User: What surface does this minibinder cover on its target, the C-type lectin domain of mouse C-type lectin domain family 2 member I?

Target: VGNKCFYFSGYPRNWTFAQAFCMAQEAQLARFDNEEELIFLKRFKGDFDCWIGLHRESSEHPWKWTNNTEYNNMNPILGVGRYAYLSSDRISSSRSYINRMWICS

Starting binder: QALRLARLAAREPDGFVLSIHRPPGAPPDTLRATFFLPGGRVKTFRFDSNFPFSAFEAFERLLDNDDDDDDDFFRRFRRRRRQ

Here is the predicted structure of the unmutated complex.
Amino acid sequence: VGNKCFYFSGYPRNWTFAQAFCMAQEAQLARFDNEEELIFLKRFKGDFDCWIGLHRESSEHPWKWTNNTEYNNMNPILGVGRYAYLSSDRISSSRSYINRMWICS
Amino acid sequence: QALRLARLAAREPDGFVLSIHRPPGAPPDTLRATFFLPGGRVKTFRFDSNFPFSAFEAFERLLDNDDDDDDDFFRRFRRRRRQ
């Protein structure tokens, strides 16, 4: 893990709120650039499901980071939702209106 | 960006920022973790594979601990009674 900084929210909100929150700080919903970073995020988030910065236009479209660069699919994102979150052992997806903790980076 | 996130943590009552880096020459499994806490407190400790807490669990313990030596504080929670 490189020299990176992550904000962990203290309360849950929907994906749209979480992204706007991060952007107001000139940050974005969290991204990871390698397996080591993903492992740290999964470990440190504990039992909370946490929104991250991956989204797609539909289940048939590629996943993209919030800056619209394409996710390299190093790890699968499960489910048919349009917004990604970290669960205990995996990256999953759901609708945007569900309240979850979130991470900015 | 890191400065803005740290300032956010200082003013948000329930959230925190975690910064992680590998010290030069450290073993691959050893990192330094720095918590930026509400009220502007900053706590740094060694993070390795034996660290027992998630970030939220560590955060809660740090909020309750105004003490001085964070590495010693967390070291006590890594041990279990032997019987």

Expert: It covers an exposed strand and the aromatic patches on either side. The binder's first strand pairs with the backbone of target K4, F6 and F8, its first helix lies over target C5, Y7 and F21, and several side chains gather around target F40 and F44. All structures and binding changes here are computed, with none measured in a laboratory.

User: The first step changes the binder from L to W at position 18 and L to I at position 31. What happens?

Expert: L18, on the pairing strand, touches target F8 and F44; L31, on the second strand, touches target F40. The variant scores far below the parent, meaning the best design so far, and is dropped. No reliable pose emerges. Tryptophan may be too bulky, though either substitution could be responsible.

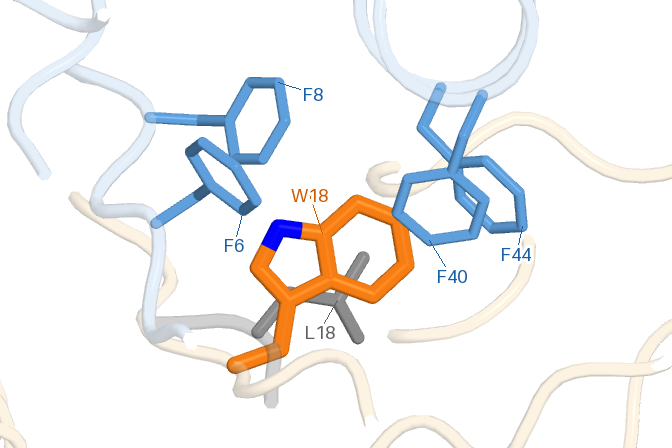
L to W at position 18 beside target F6, F8, F40 and F44, with the old side chain gray, the new orange and target residues blue. Only one of the repeated predictions is pictured each time, with dashes for its possible hydrogen bonds; the text counts only contacts that most of the models share.

User: What about L to F at position 5 and G to S at position 15?

Expert: L5, in the first helix, meets target C5 and S105, while loop residue G15 skims target Y7 through G10. The pair is predicted to bind better and becomes the parent. F5 additionally reaches target Y7, Q25, A27 and C104; S15 hydrogen-bonds to target Y7 and touches S9. Broader ring packing and the new hydroxyl may both contribute.

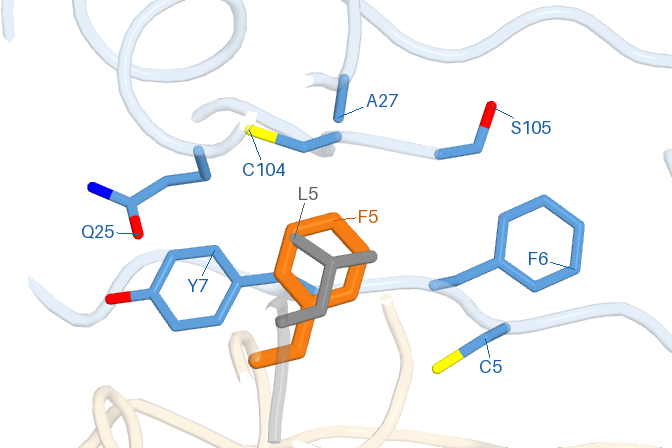
L to F at position 5 among target C5, Y7, Q25, A27, C104 and S105.

User: And R to K at position 4 with L to Y at position 18?

Expert: R4, in the first helix, forms a salt bridge with target E26; L18 touches target F8 and F44. This step is expected to hurt greatly, and the binder cannot be placed with confidence. Lysine keeps the charge, so the larger ring is the likelier cause.

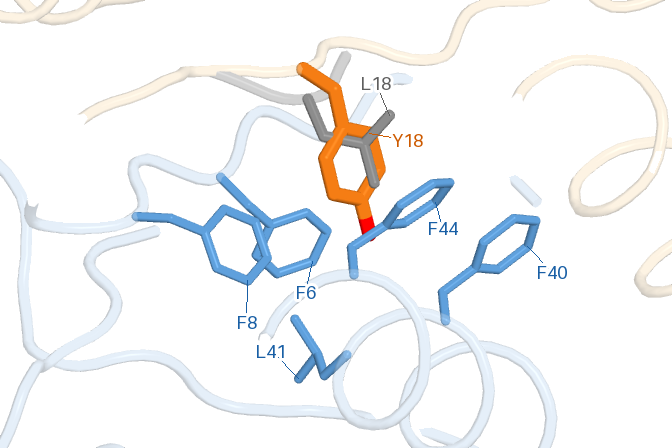
L to Y at position 18 near target F6, F8, F40 and F44.

User: A to L at position 55 and R to A at position 81?

Expert: Neither A55, in the second helix, nor R81, in the tail, holds a steady target contact in this parent. The variant scores about level, so the parent stays. L55 reaches target F40 and F44, but losses elsewhere, including binder R22's salt bridge to target E36, may offset that.

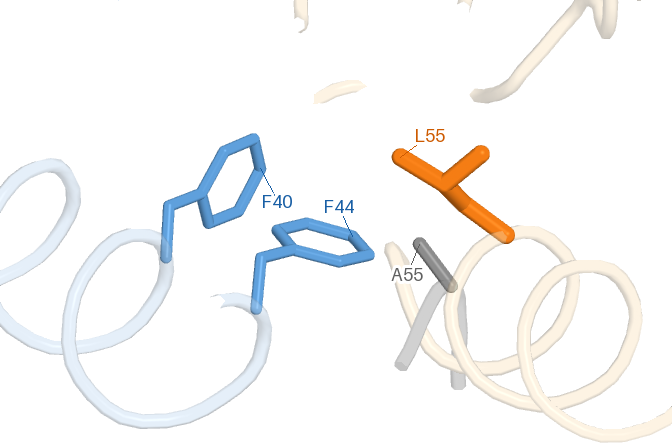
A to L at position 55 by target F40 and F44, with the old binder overlaid on the new pose.

User: How does F to Y at both positions 35 and 56 fare?

Expert: F35, on the second strand, touches target F44; F56, in the second helix, touches target I39, F40 and R43. The change is computed to be unfavorable. Y35 loses contact, and Y56 moves to target F8, K45, F48 and M101, hydrogen-bonding to the S9 backbone. The original, largely nonpolar sites may accommodate hydroxyls poorly.

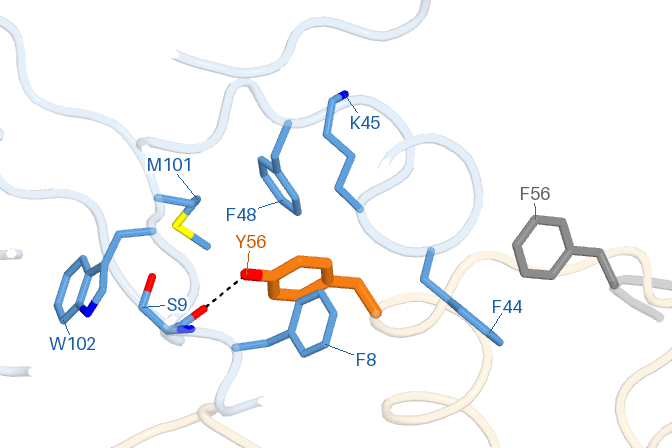
F to Y at position 56 near target F8, S9, K45, F48 and M101, with the old binder overlaid on the new pose.

User: L to V at position 8 with E to W at position 60?

Expert: First-helix L8 rests against target Y7, F21 and Q25, and second-helix E60 forms a salt bridge with target R43. The variant is predicted to bind worse. The shorter V8 misses target Q25, while W60 trades the salt bridge for contact with target F44. Either loss could matter.

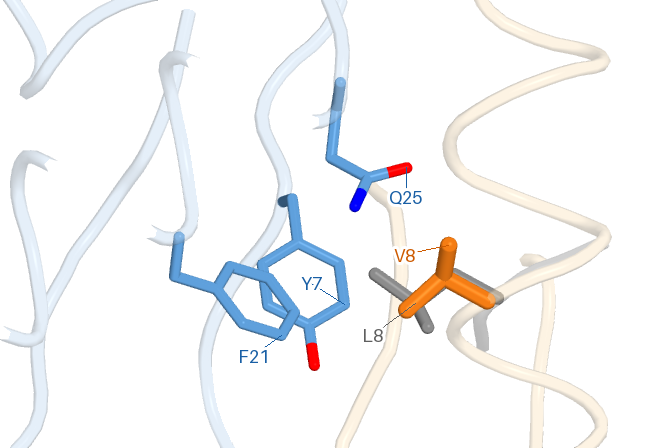
L to V at position 8 beside target Y7, F21 and Q25.

User: What of S to I at position 15 and L to Y at position 18?

Expert: S15 hydrogen-bonds to target Y7, and L18 meets target F8 and F44. This scores far below the parent, without a dependable pose. Isoleucine has no hydroxyl to offer, and tyrosine may again crowd the paired strands.

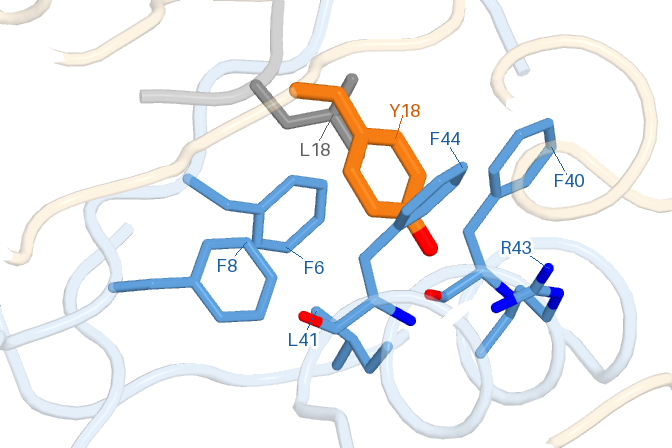
L to Y at position 18 near target F6, F8, F40 and F44, with the variant overlaid on the parent's pose.

User: L to R at position 8 and L to F at position 18?

Expert: L8 covers target Y7, F21 and Q25; L18 contacts target F8 and F44. Together the substitutions are expected to hurt. R8 keeps the same neighbors, while F18 retains its backbone pairing but exchanges target F8 for F40. Charge on the aromatic patch or bulk on the strand could be the cost.

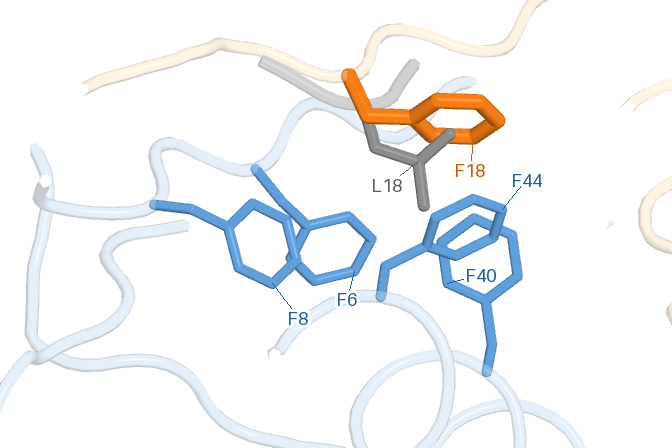
L to F at position 18 among target F6, F8, F40 and F44.

User: And L to F at position 8 with L to R at position 63?

Expert: L8 sits on that same patch, and second-helix L63 grazes target R43. The variant scores below the parent. F8 keeps leucine's partners and R63 has no stable one, while binder F35 and F56 lose hydrophobic contacts. The local contacts offer no clear explanation.

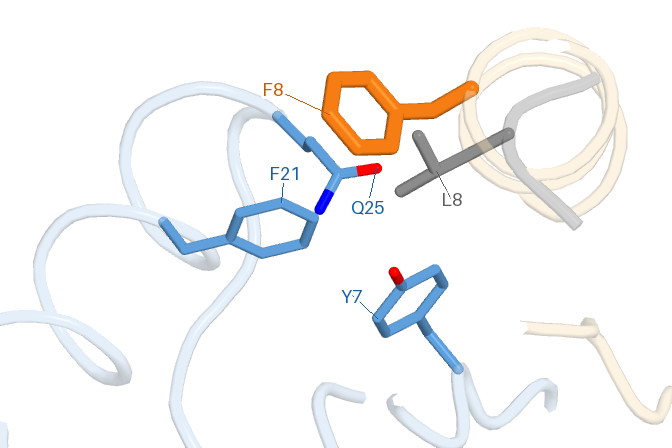
L to F at position 8 against target Y7, F21 and Q25.

User: V to A at position 17 and F to E at position 51?

Expert: V17, on the pairing strand, brushes target C5, F6 and Y7; loop residue F51 touches target E36 and F40. This step is computed to be favorable and is carried forward. A17 makes only slight contact and E51 nothing steady, but binder I20 gains a backbone hydrogen bond with target N3. The benefit may be indirect, through better strand pairing.

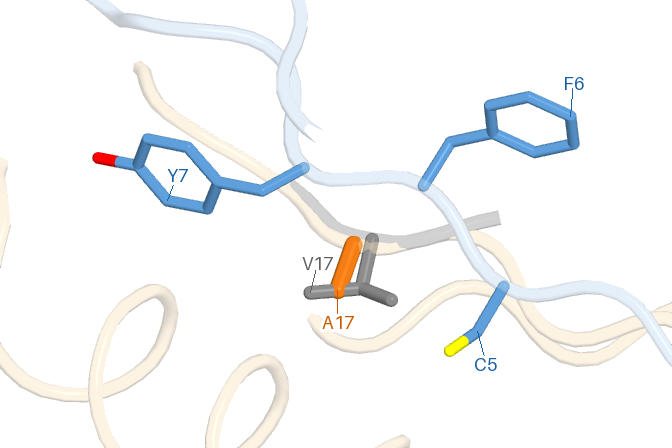
V to A at position 17 beside target C5, F6 and Y7.

User: What about E to R at position 12 and A to L at position 55?

Expert: Loop residue E12 skims target Y7 and Y11, and A55 now touches target F40. The variant scores above the parent and replaces it. R12 lies against target Y11, and L55 spans target F40 and F44. Both plausibly cover more aromatic surface, but leucine brought no net gain in its earlier pairing, so the credit is uncertain.

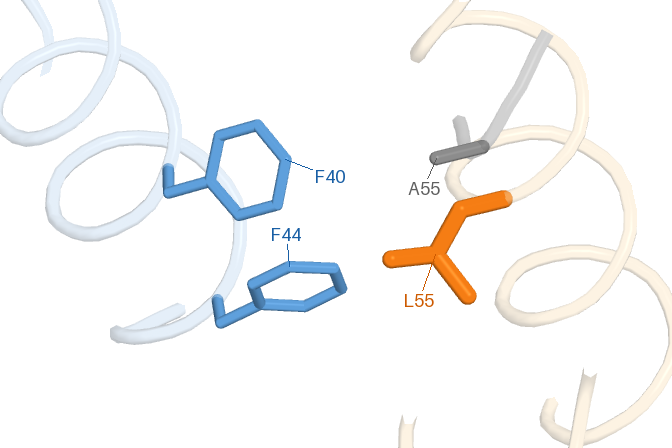
A to L at position 55 against target F40 and F44.

User: F to D at position 35 with R to L at position 76?

Expert: F35 touches target F44. R76, in the third helix, hydrogen-bonds to the backbone of target S9 and D47 and contacts G46 and F48. The variant is predicted to bind far worse. Neither new residue holds a contact, and the pose shifts. A charge beside target F44 and the lost arginine bonds probably both cost.

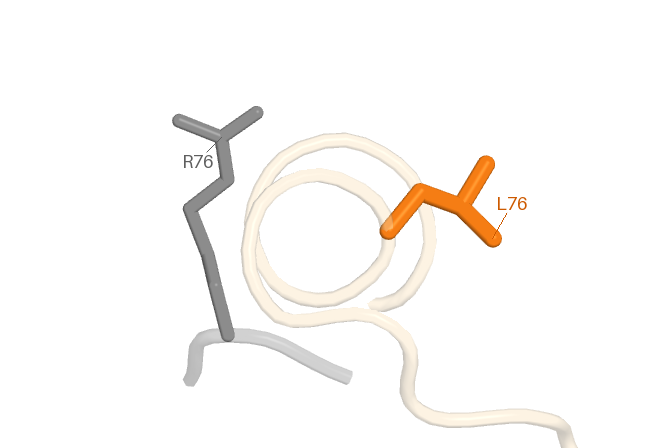
R to L at position 76, with the old binder overlaid on the new pose and no target residue near enough to draw.

User: L to A at position 3 and F to Y at position 77?

Expert: First-helix L3 has no regular target partner; third-helix F77 touches target F44 and G46. The step is computed to be neutral and is not kept. A3 stays off the interface, and Y77 swaps packing against target F44 for a hydrogen bond to its backbone, perhaps an even trade.

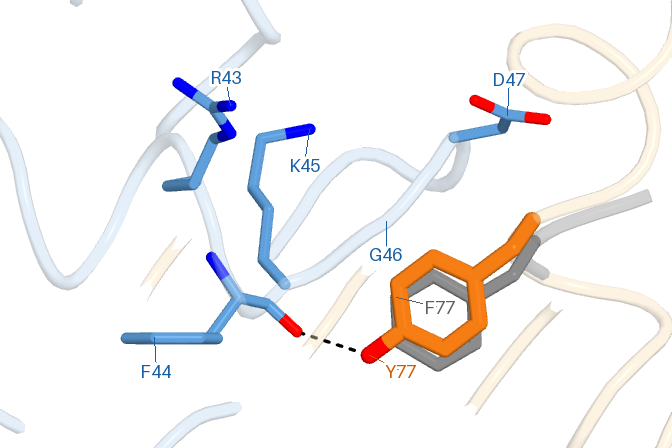
F to Y at position 77 near target F44, K45 and G46.

User: How about F to R at position 56 and R to A at position 81?

Expert: F56 lies across target I39, F40, R43 and F44, whereas R81 has no lasting contact. This is expected to hurt badly. R56 only grazes target R43, and A81 remains free. Since the tail substitution also appeared in a neutral step, the likelier cause is replacing a well-packed ring with a positive charge near target R43.

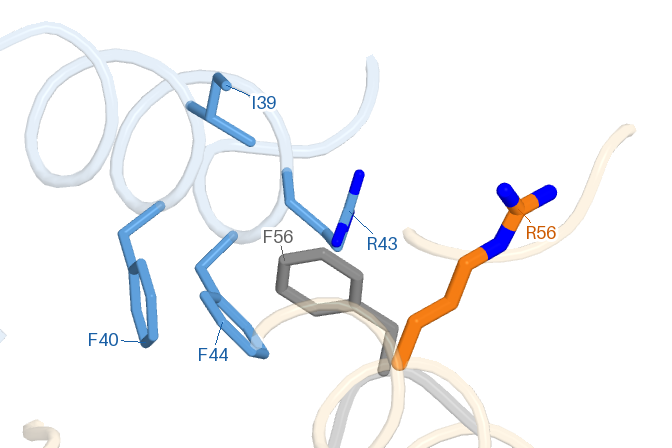
F to R at position 56 by target I39, F40, R43 and F44.

User: A to E at position 2 with F to Y at position 77?

Expert: First-helix A2 touches target C5, and F77 meets target F44 and G46. Predicted binding is about unchanged, so the parent stays. Both new residues keep those contacts, and Y77 again hydrogen-bonds to target F44's backbone. Both sites seem to tolerate these polar groups.

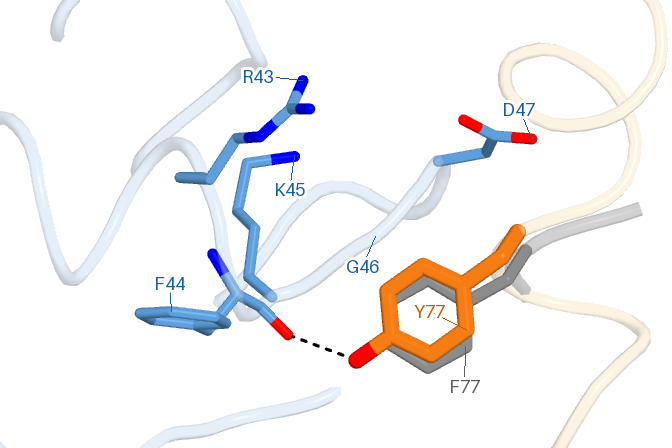
F to Y at position 77 alongside target R43 through D47.

User: F to Y at position 59 and R to L at position 76?

Expert: Second-helix F59 touches target F44, and R76 bonds to target S9 and D47. The variant scores below the parent. Y59 keeps its contact, but L76 loses its hold, as do binder F77 and R79. That suggests arginine helps secure this end of the binder.

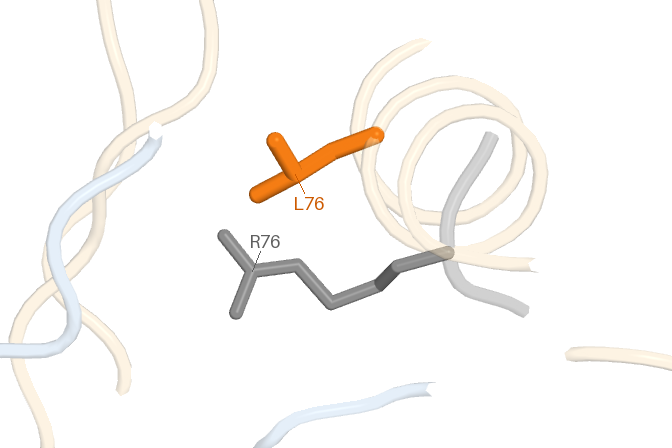
R to L at position 76, with the old binder superimposed on the new pose and no target residue in drawing range.

User: And S to Q at position 15 with S to V at position 19?

Expert: S15 hydrogen-bonds to target Y7 and the G10 backbone; S19, on the pairing strand, brushes target K4 and C5. The pair is computed to be strongly unfavorable. The pose shifts, Q15 touches target Y11 instead, and V19 makes only glancing contacts. Glutamine is probably too long to reproduce serine's bonds, though valine may share the blame.

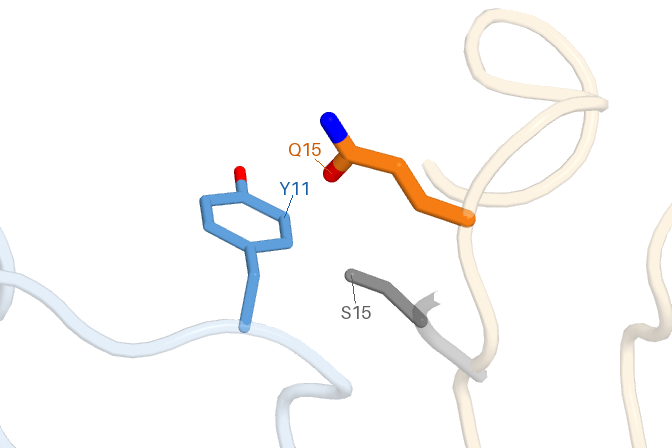
S to Q at position 15 near target Y11, with the old binder overlaid on the new pose.

User: L to F at position 31 and F to Y at position 35?

Expert: L31 now skims target V1 and G2, and F35 touches target F44. The variant is predicted to bind much worse. F31 meets target V1 and Y35 keeps its partner, which hardly explains so large a drop. Binder I20 loses its bond to target N3, so the added bulk may disturb the sheet.

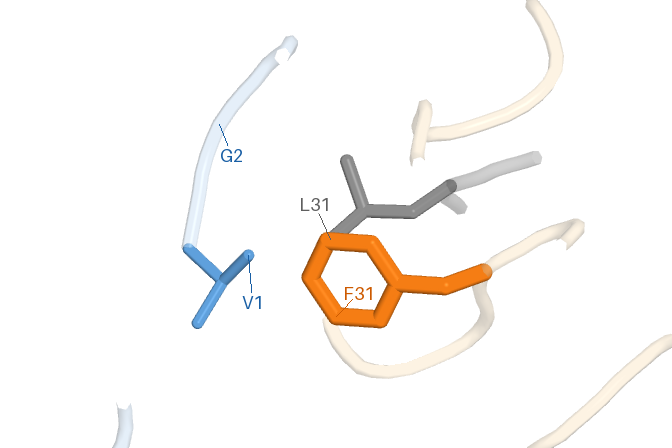
L to F at position 31 beside target V1 and G2.

User: Which design comes out best, and what does this target want?

Expert: The best carries F5, R12, S15, A17, E51 and L55, and scores far above the start, with a confidently predicted interface.

Final binder: QALRFARLAARRPDSFALSIHRPPGAPPDTLRATFFLPGGRVKTFRFDSNEPFSLFEAFERLLDNDDDDDDDFFRRFRRRRRQ

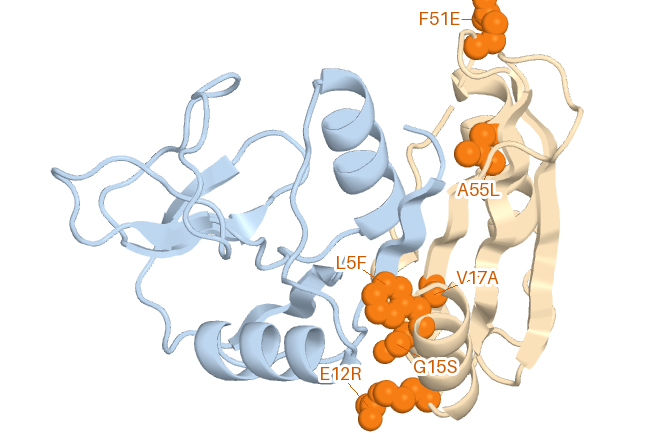
The final complex, with the target pale blue, the binder pale orange and side chains that differ from the start as orange spheres.

The predictions favor a binder strand that pairs with the target's backbone through positions 16, 18 and 20, flanked by hydrophobic packing. On one side, binder F5 and L8 cover the patch around target Y7. On the other, binder F35, L55 and F56 gather around target F40 and F44. A small hydrogen-bonding serine at binder position 15 and an arginine at 76 supply polar anchors.

They disfavor aromatic rings in place of binder L18, longer side chains at 15, charges or hydroxyls at 35 and 56, and valine, arginine or phenylalanine at 8. Because the substitutions come in pairs, each single-position preference remains an inference.